# Reshaping a nanobody's interface with a Helicobacter RelE/ParE toxin

The starting design was a 125-residue nanobody, placed with its CDR2 and CDR3 loops against a Helicobacter type II toxin-antitoxin system toxin of the RelE/ParE family. All structures and binding effects described here came from computer prediction, not from experiments.

Target: MQLEIQAPAFKEIQKDFDRKTQEQIIEKLAYFAQNYESIIQTKNVEKLQNSDVYKYRLSLDIRAIFITYYEYENGIIVILSVTSRQNAYKSTKMQKYENLANDFLKSHKTPKKEIK

Starting nanobody: DVQLVESGGGLVNPGGSLRLSCAASGRPVSRLTMGWFRQAPGKEREFVVAILTGGETWDAVSLEGRFTISRDNAKNTVYLQINSLRPEDTAVYYCASGGPLNSGLFKKPSGYAYWGQGTLVTVSS

Numbering runs sequentially along each chain rather than following an antibody scheme, and residues belong to the nanobody unless labelled as the target's.

CDR2 lay across the target's helices, with W58 among target F10, Q14, R19, Q22, E23 and I26, flanked by salt bridges from E56 and D59. CDR3 reached both the helices and the target's N-terminal strand. Each variant was made from, and compared with, the best design so far, called the template.

## 1. D59->E/S103->D

D59 in CDR2 held target R19 through a salt bridge and a backbone hydrogen bond, while S103 in CDR3 grazed target L3 and A30. The variant was a far poorer predicted binder, with no reliable placement on the target. Glutamate's extra length may have misaligned the salt bridge, or the new aspartate may have been repelled by nearby target E4.

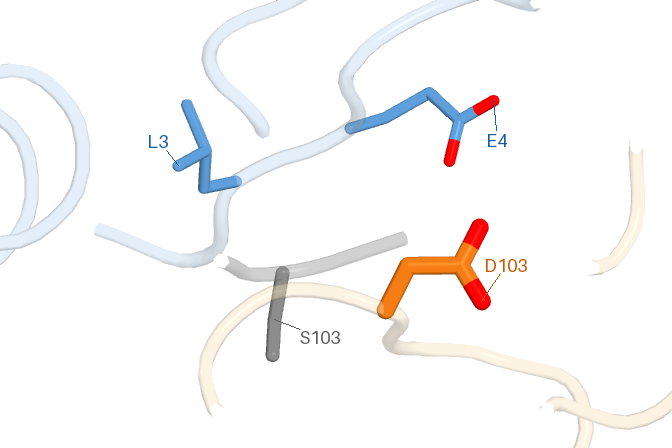
S103->D near target L3 and E4, overlaid on the earlier pose, with the old side chain gray, the new one orange and target residues blue. These views use one predicted model apiece and draw its polar contacts as dashes; a bond that most other predictions lack is treated as absent in the text.

## 2. E56->Y/L101->T/K107->F

E56 lay against target A7, F10 and K11, pairing with the lysine's charge. In CDR3, L101 rested on target Q2, E4 and I76, and K107 formed a salt bridge with target E23. The result was a poorer predicted binder.

Y56 kept the packing, and F107 met target E23, I26 and E27, but neither could form a salt bridge. T101 lost steady contact, and hydrogen bonds from W58 and the N102 backbone disappeared. New contacts from L105 and K108 apparently did not compensate.

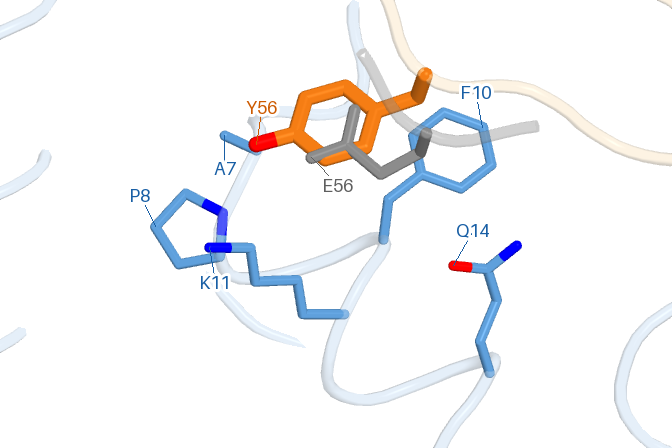
E56->Y beside target A7, F10 and K11.

## 3. S103->G/L105->Q/F106->Y

Within CDR3, S103 brushed target L3 and A30, L105 brushed target A30, and F106 sat against target F10 and I26. This combination gave a much poorer predicted binder that lacked a dependable pose. Glycine may have loosened the loop, or the added polar groups may have suited these nonpolar neighbours badly.

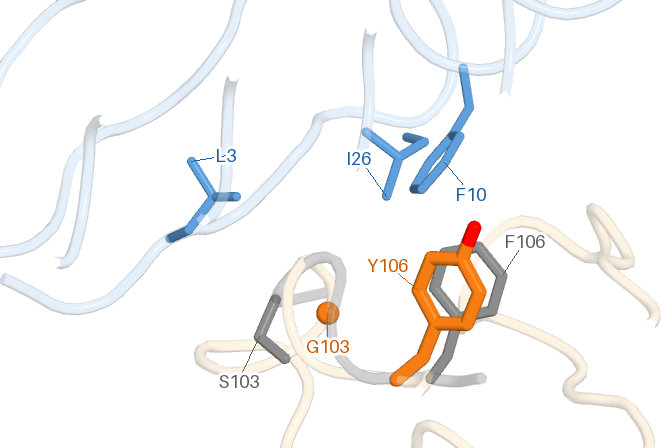
F106->Y and S103->G with target L3, F10 and I26.

## 4. P28->T/L52->R

P28 in CDR1 had no lasting contact with the target, and L52 in CDR2 leaned on target F10. The variant was a better predicted binder and became the template.

R52 still lay against target F10 and also hydrogen-bonded to the backbone of target I5, although L101 left target E4. Arginine's hydrocarbon stem and polar tip could serve both roles. T28 remained out of contact, but an indirect contribution could not be excluded.

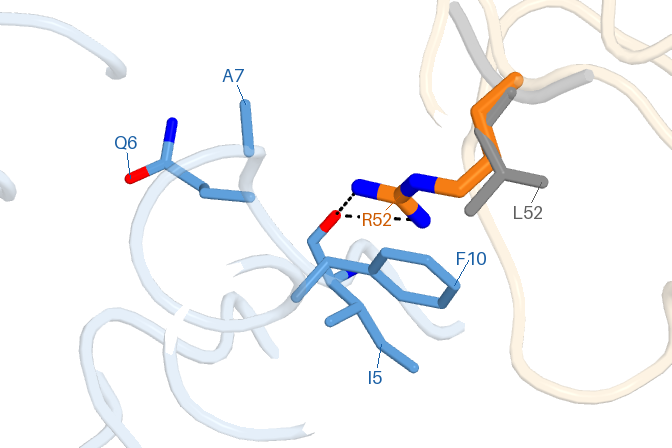
L52->R near target I5 and F10.

## 5. L101->V/K107->W

L101 now touched target Q2 and I76, and K107 still paired with target E23. Replacing both made a far poorer predicted binder.

The shorter V101 reached only target Q2, while W107 traded the salt bridge for packing against target I26 and E27. As in variant 2, hydrogen bonds from W58 and N102 were lost. Both results suggested a need for reach at 101, positive charge at 107, or both.

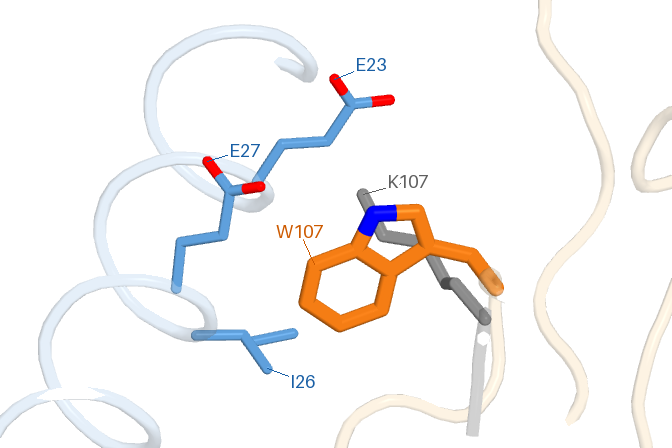
K107->W beside target E23, I26 and E27.

## 6. R52->I/T57->S/S103->G

R52 contacted target I5 and F10, the backbone of T57 in CDR2 hydrogen-bonded to target Q14, and S103 skimmed target L3. The variant proved a much poorer predicted binder.

I52 kept only the packing on target F10, and S57 preserved the backbone bond. G103 gained backbone bonds to target L3 and E4, but N102 lost its pairing with target I5, and L101 moved from target Q2 toward target F104 and H108. The rearranged CDR3 may have fitted less well, though these mixed contacts gave no clear explanation.

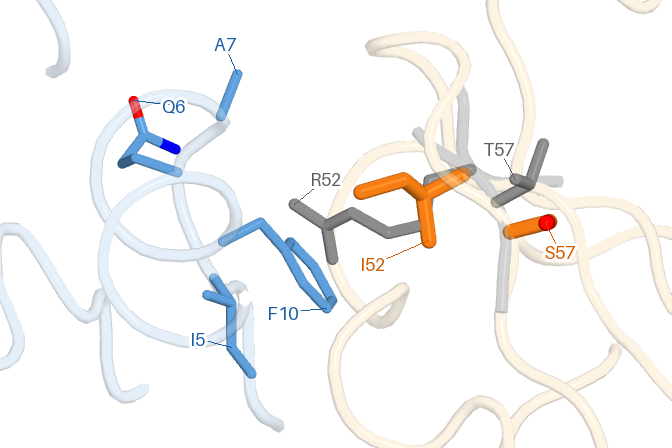
R52->I and T57->S, with target I5, A7 and F10.

## 7. T57->F/K107->R

T57 bonded to target Q14 through its backbone, whereas K107 used its charge to engage target E23. A far poorer predicted binder resulted, with no trustworthy pose. Arginine retained the charge, so its different shape, or the effect of a bulky ring on CDR2, may have been responsible.

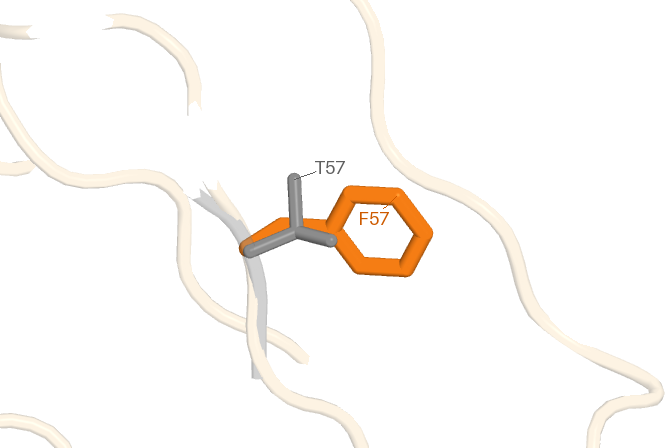
T57->F overlaid on the earlier pose, with no target residue near enough to draw.

## 8. W58->M/N102->H

W58 packed broadly between the target's helices and hydrogen-bonded to target E23. N102 in CDR3 made backbone bonds with target E4 and I5. This variant was also a much poorer predicted binder and could not be placed with confidence. Methionine lacks tryptophan's flat face and ring NH, a plausible cause, although histidine might also have disturbed the strand pairing.

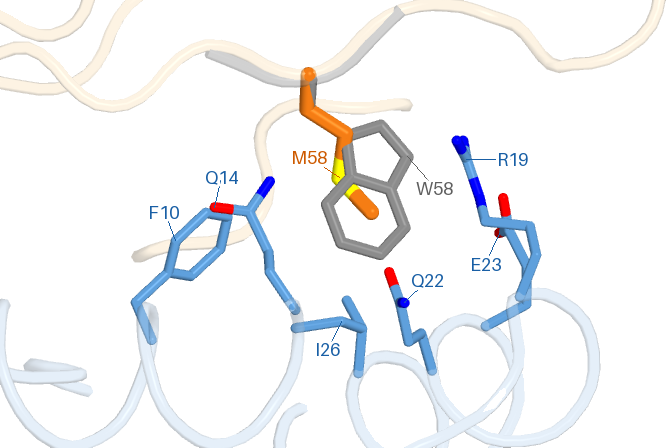
W58->M overlaid on the earlier pose, among target F10, Q14, R19, Q22, E23 and I26.

## 9. W58->I/L101->I

These changes replaced W58, spanning target residues from F10 to I26, and L101, resting on target Q2 and I76. The pair yielded a far poorer predicted binder without a settled pose. Isoleucine is hydrophobic but cannot match the indole's area or hydrogen bond, and its branching near the backbone may also have been awkward at 101.

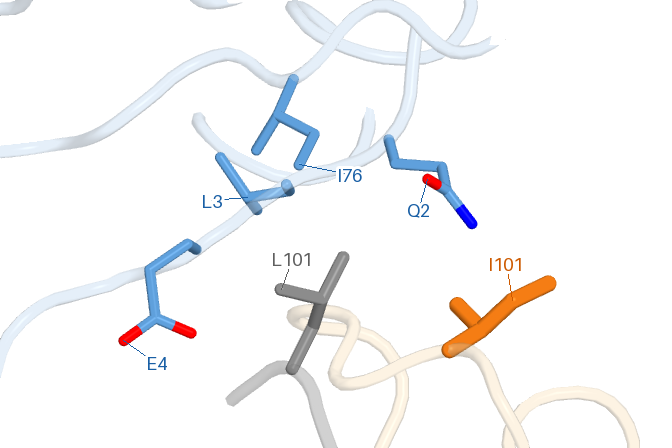
L101->I overlaid on the earlier pose, near target Q2, E4 and I76.

## 10. R52->L/G98->V/A113->D

R52 bonded to the backbone of target I5 and lay on target F10. Neither G98 nor A113, near opposite ends of CDR3, steadily touched the target. The variant was a better predicted binder and took over as the template, retaining T28.

The restored L52 kept only the packing on target F10, so arginine's hydrogen bond was dispensable here. L101 exchanged target Q2 for target E4. V98 and D113 stayed out of contact and may have helped shape CDR3, but the contacts did not explain the gain.

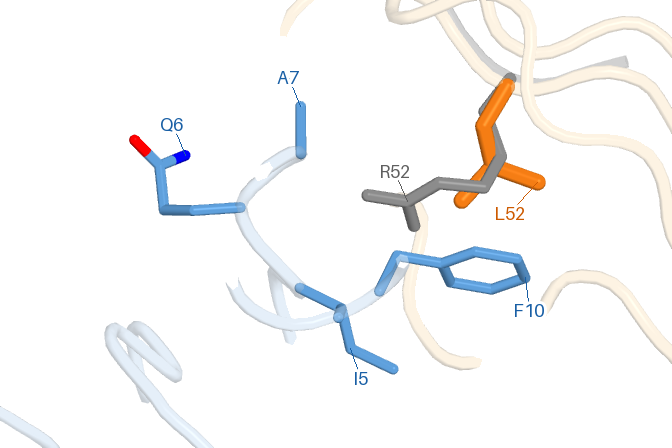
R52->L near target I5 and F10.

## 11. D59->R/N102->H/G104->P

D59 paired with target R19, while the backbones of N102 and G104 bonded to target E4 and L3, respectively. The outcome was a much poorer predicted binder whose position was uncertain. Arginine would confront target R19 with a like charge, and proline restricts the backbone and removes its NH. Either could have disrupted binding, as could the histidine.

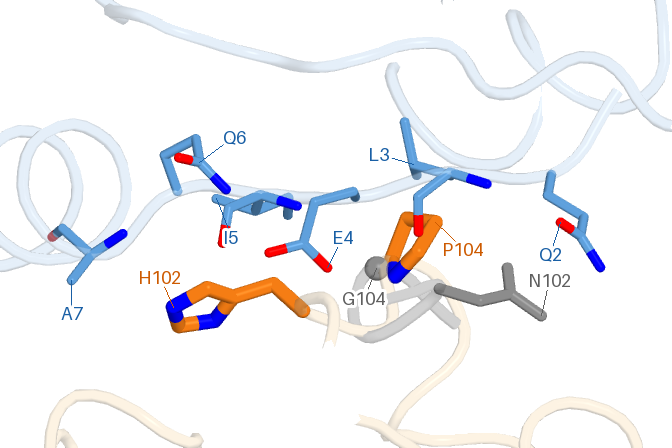
N102->H and G104->P overlaid on the earlier pose, along target Q2 to A7.

## 12. E56->Y/G104->Y

E56 touched target F10 and formed a salt bridge with target K11, and G104 paired backbone to backbone with target L3. With both tyrosines, the nanobody was a far poorer predicted binder.

Y56 packed against target A7, F10 and K11, and Y104 against target L3, A30 and A33. However, the salt bridge and the backbone bonds at 102 and 104 vanished, and L105 left target A30. Aromatic packing seemed an inadequate substitute for those interactions.

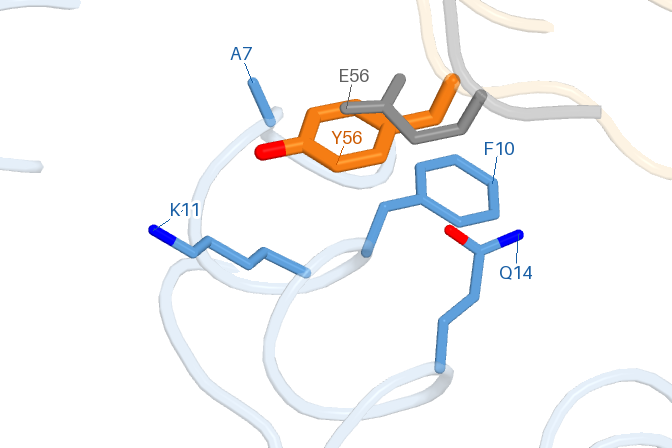
E56->Y beside target A7, F10, K11 and Q14.

## 13. D59->W/L105->I

D59 supplied the negative partner for target R19, and L105 by now nestled against target L3 and A30. These changes produced a much poorer predicted binder, and no credible pose emerged. Losing the salt bridge was a likely contributor, though isoleucine's different branching may also have mattered.

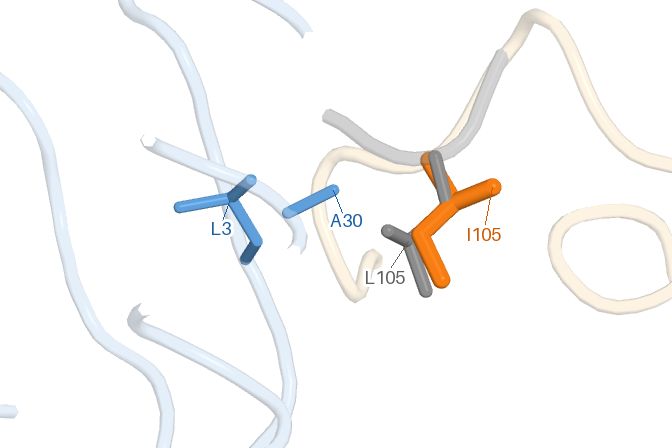
L105->I overlaid on the earlier pose, beside target L3 and A30.

## 14. K108->W/G111->A

In CDR3, K108 only grazed target A30 and Q34, and G111 made no steady contact. This variant was a better predicted binder, and both changes passed into the template.

W108 settled against target I26, E27 and A30. Elsewhere, the P100 backbone bonded to target Q2, L101 reached target Y69, and S103 bonded to the backbone of target I5. The indole probably covered underused helical surface without sacrificing a salt bridge. A111, still out of contact, may have steadied the loop.

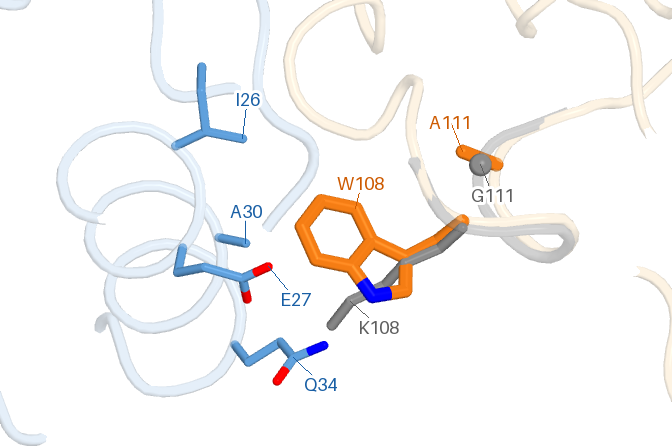
K108->W and G111->A, with target I26, E27, A30 and Q34.

## 15. T33->V/G54->S/S103->G

T33 in CDR1 had no steady target contact, and G54 in CDR2 skimmed target A7 and K11. S103 now hydrogen-bonded to target L3, E4 and I5, using both backbone and hydroxyl. The variant was a far poorer predicted binder.

The pose shifted, and G103 kept only the bond to target L3. V33 made no steady contact, and S54 brushed target A7. The E56 salt bridge and contacts from P100 and L101 were also lost. Removing the hydroxyl plausibly weakened the hold on the strand, although the other changes could have contributed.

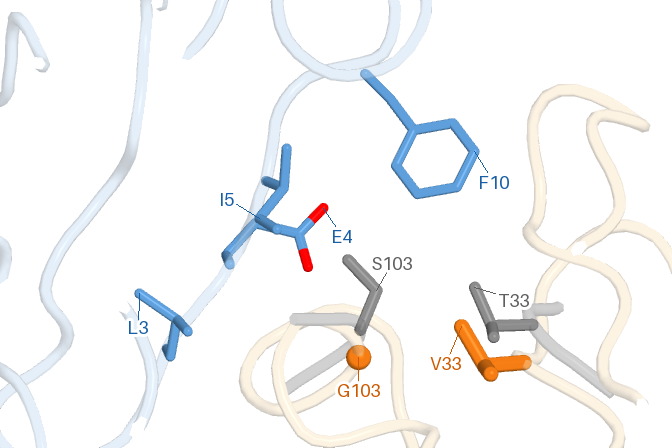
S103->G and T33->V, with target L3, E4, I5 and F10.

## 16. S103->N/G104->Y

S103 bonded along target L3 to I5, and G104 paired with the backbone of target L3. Enlarging both gave a poorer predicted binder.

N103 kept the bond to target I5 and packed on target E4, I5 and F10, while Y104 lay against target L3, I5 and A30. Both lost their bonds to target L3, whose backbone paired with N102 instead. P100 lost its bond, and L101 swapped target E4 and Y69 for target Q2. The added bulk probably displaced the loop along the strand.

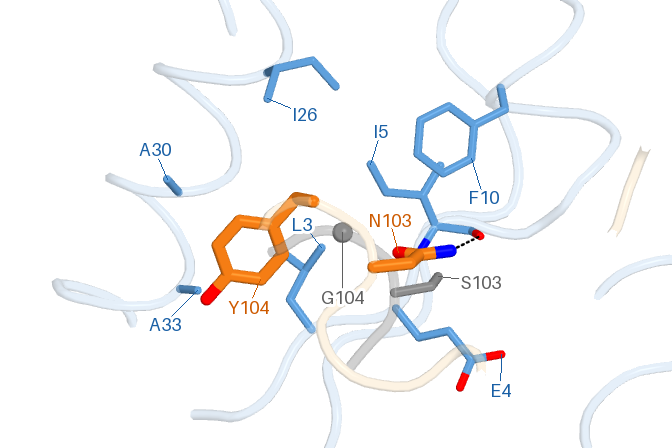
S103->N and G104->Y among target L3, E4, I5, F10 and A30.

## 17. L52->A/G54->L/F106->W

L52 and F106 both rested on target F10, with F106 also touching target I26, while G54 lay just within reach of target A7 and K11. The variant was a much poorer predicted binder with no reliable pose. Alanine may have left a gap, or the larger residues at 54 and 106 may have crowded the interface.

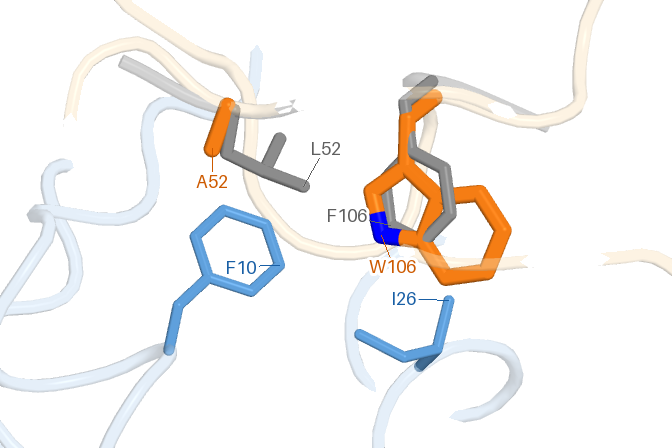
F106->W and L52->A overlaid on the earlier pose, near target F10 and I26.

## The final design and what the target favors

Variant 14 was the best overall, a far better predicted binder than the starting design, with a confidently modelled interface. It carried P28->T/G98->V/K108->W/G111->A/A113->D, and position 52 had returned to leucine.

Final nanobody: DVQLVESGGGLVNPGGSLRLSCAASGRTVSRLTMGWFRQAPGKEREFVVAILTGGETWDAVSLEGRFTISRDNAKNTVYLQINSLRPEDTAVYYCASVGPLNSGLFKWPSAYDYWGQGTLVTVSS

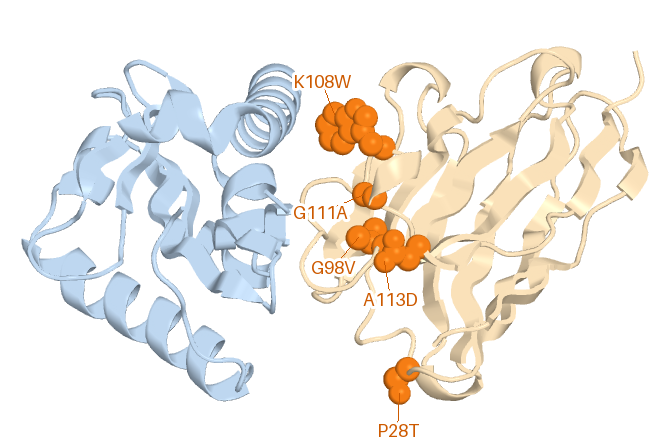
The final complex, with the target pale blue, the nanobody pale orange and side chains differing from the start as orange spheres.

Because changes were always combined, preferences at single positions remained inferences. On the target's helices, the predictions favored large, well-fitted hydrophobic side chains: W58 between the helices and bonded to target E23, F106 on target F10 and I26, and W108 on target I26, E27 and A30. Leucine or arginine at 52 could cover target F10. Complementary charges surrounded this core, with E56 facing target K11, D59 facing target R19, and K107 facing target E23 and E27.

Along the target's strand, the predictions favored close hydrogen bonding from residues 100 to 104, with asparagine at 102, serine at 103 and glycine at 104. Leucines flanked this stretch, L101 reaching target Y69, I76, F104 and H108, and L105 covering target L3 and A30. The predictions argued against shrinking W58 or L101, crowding the strand-pairing segment, or trading established salt bridges for aromatic packing.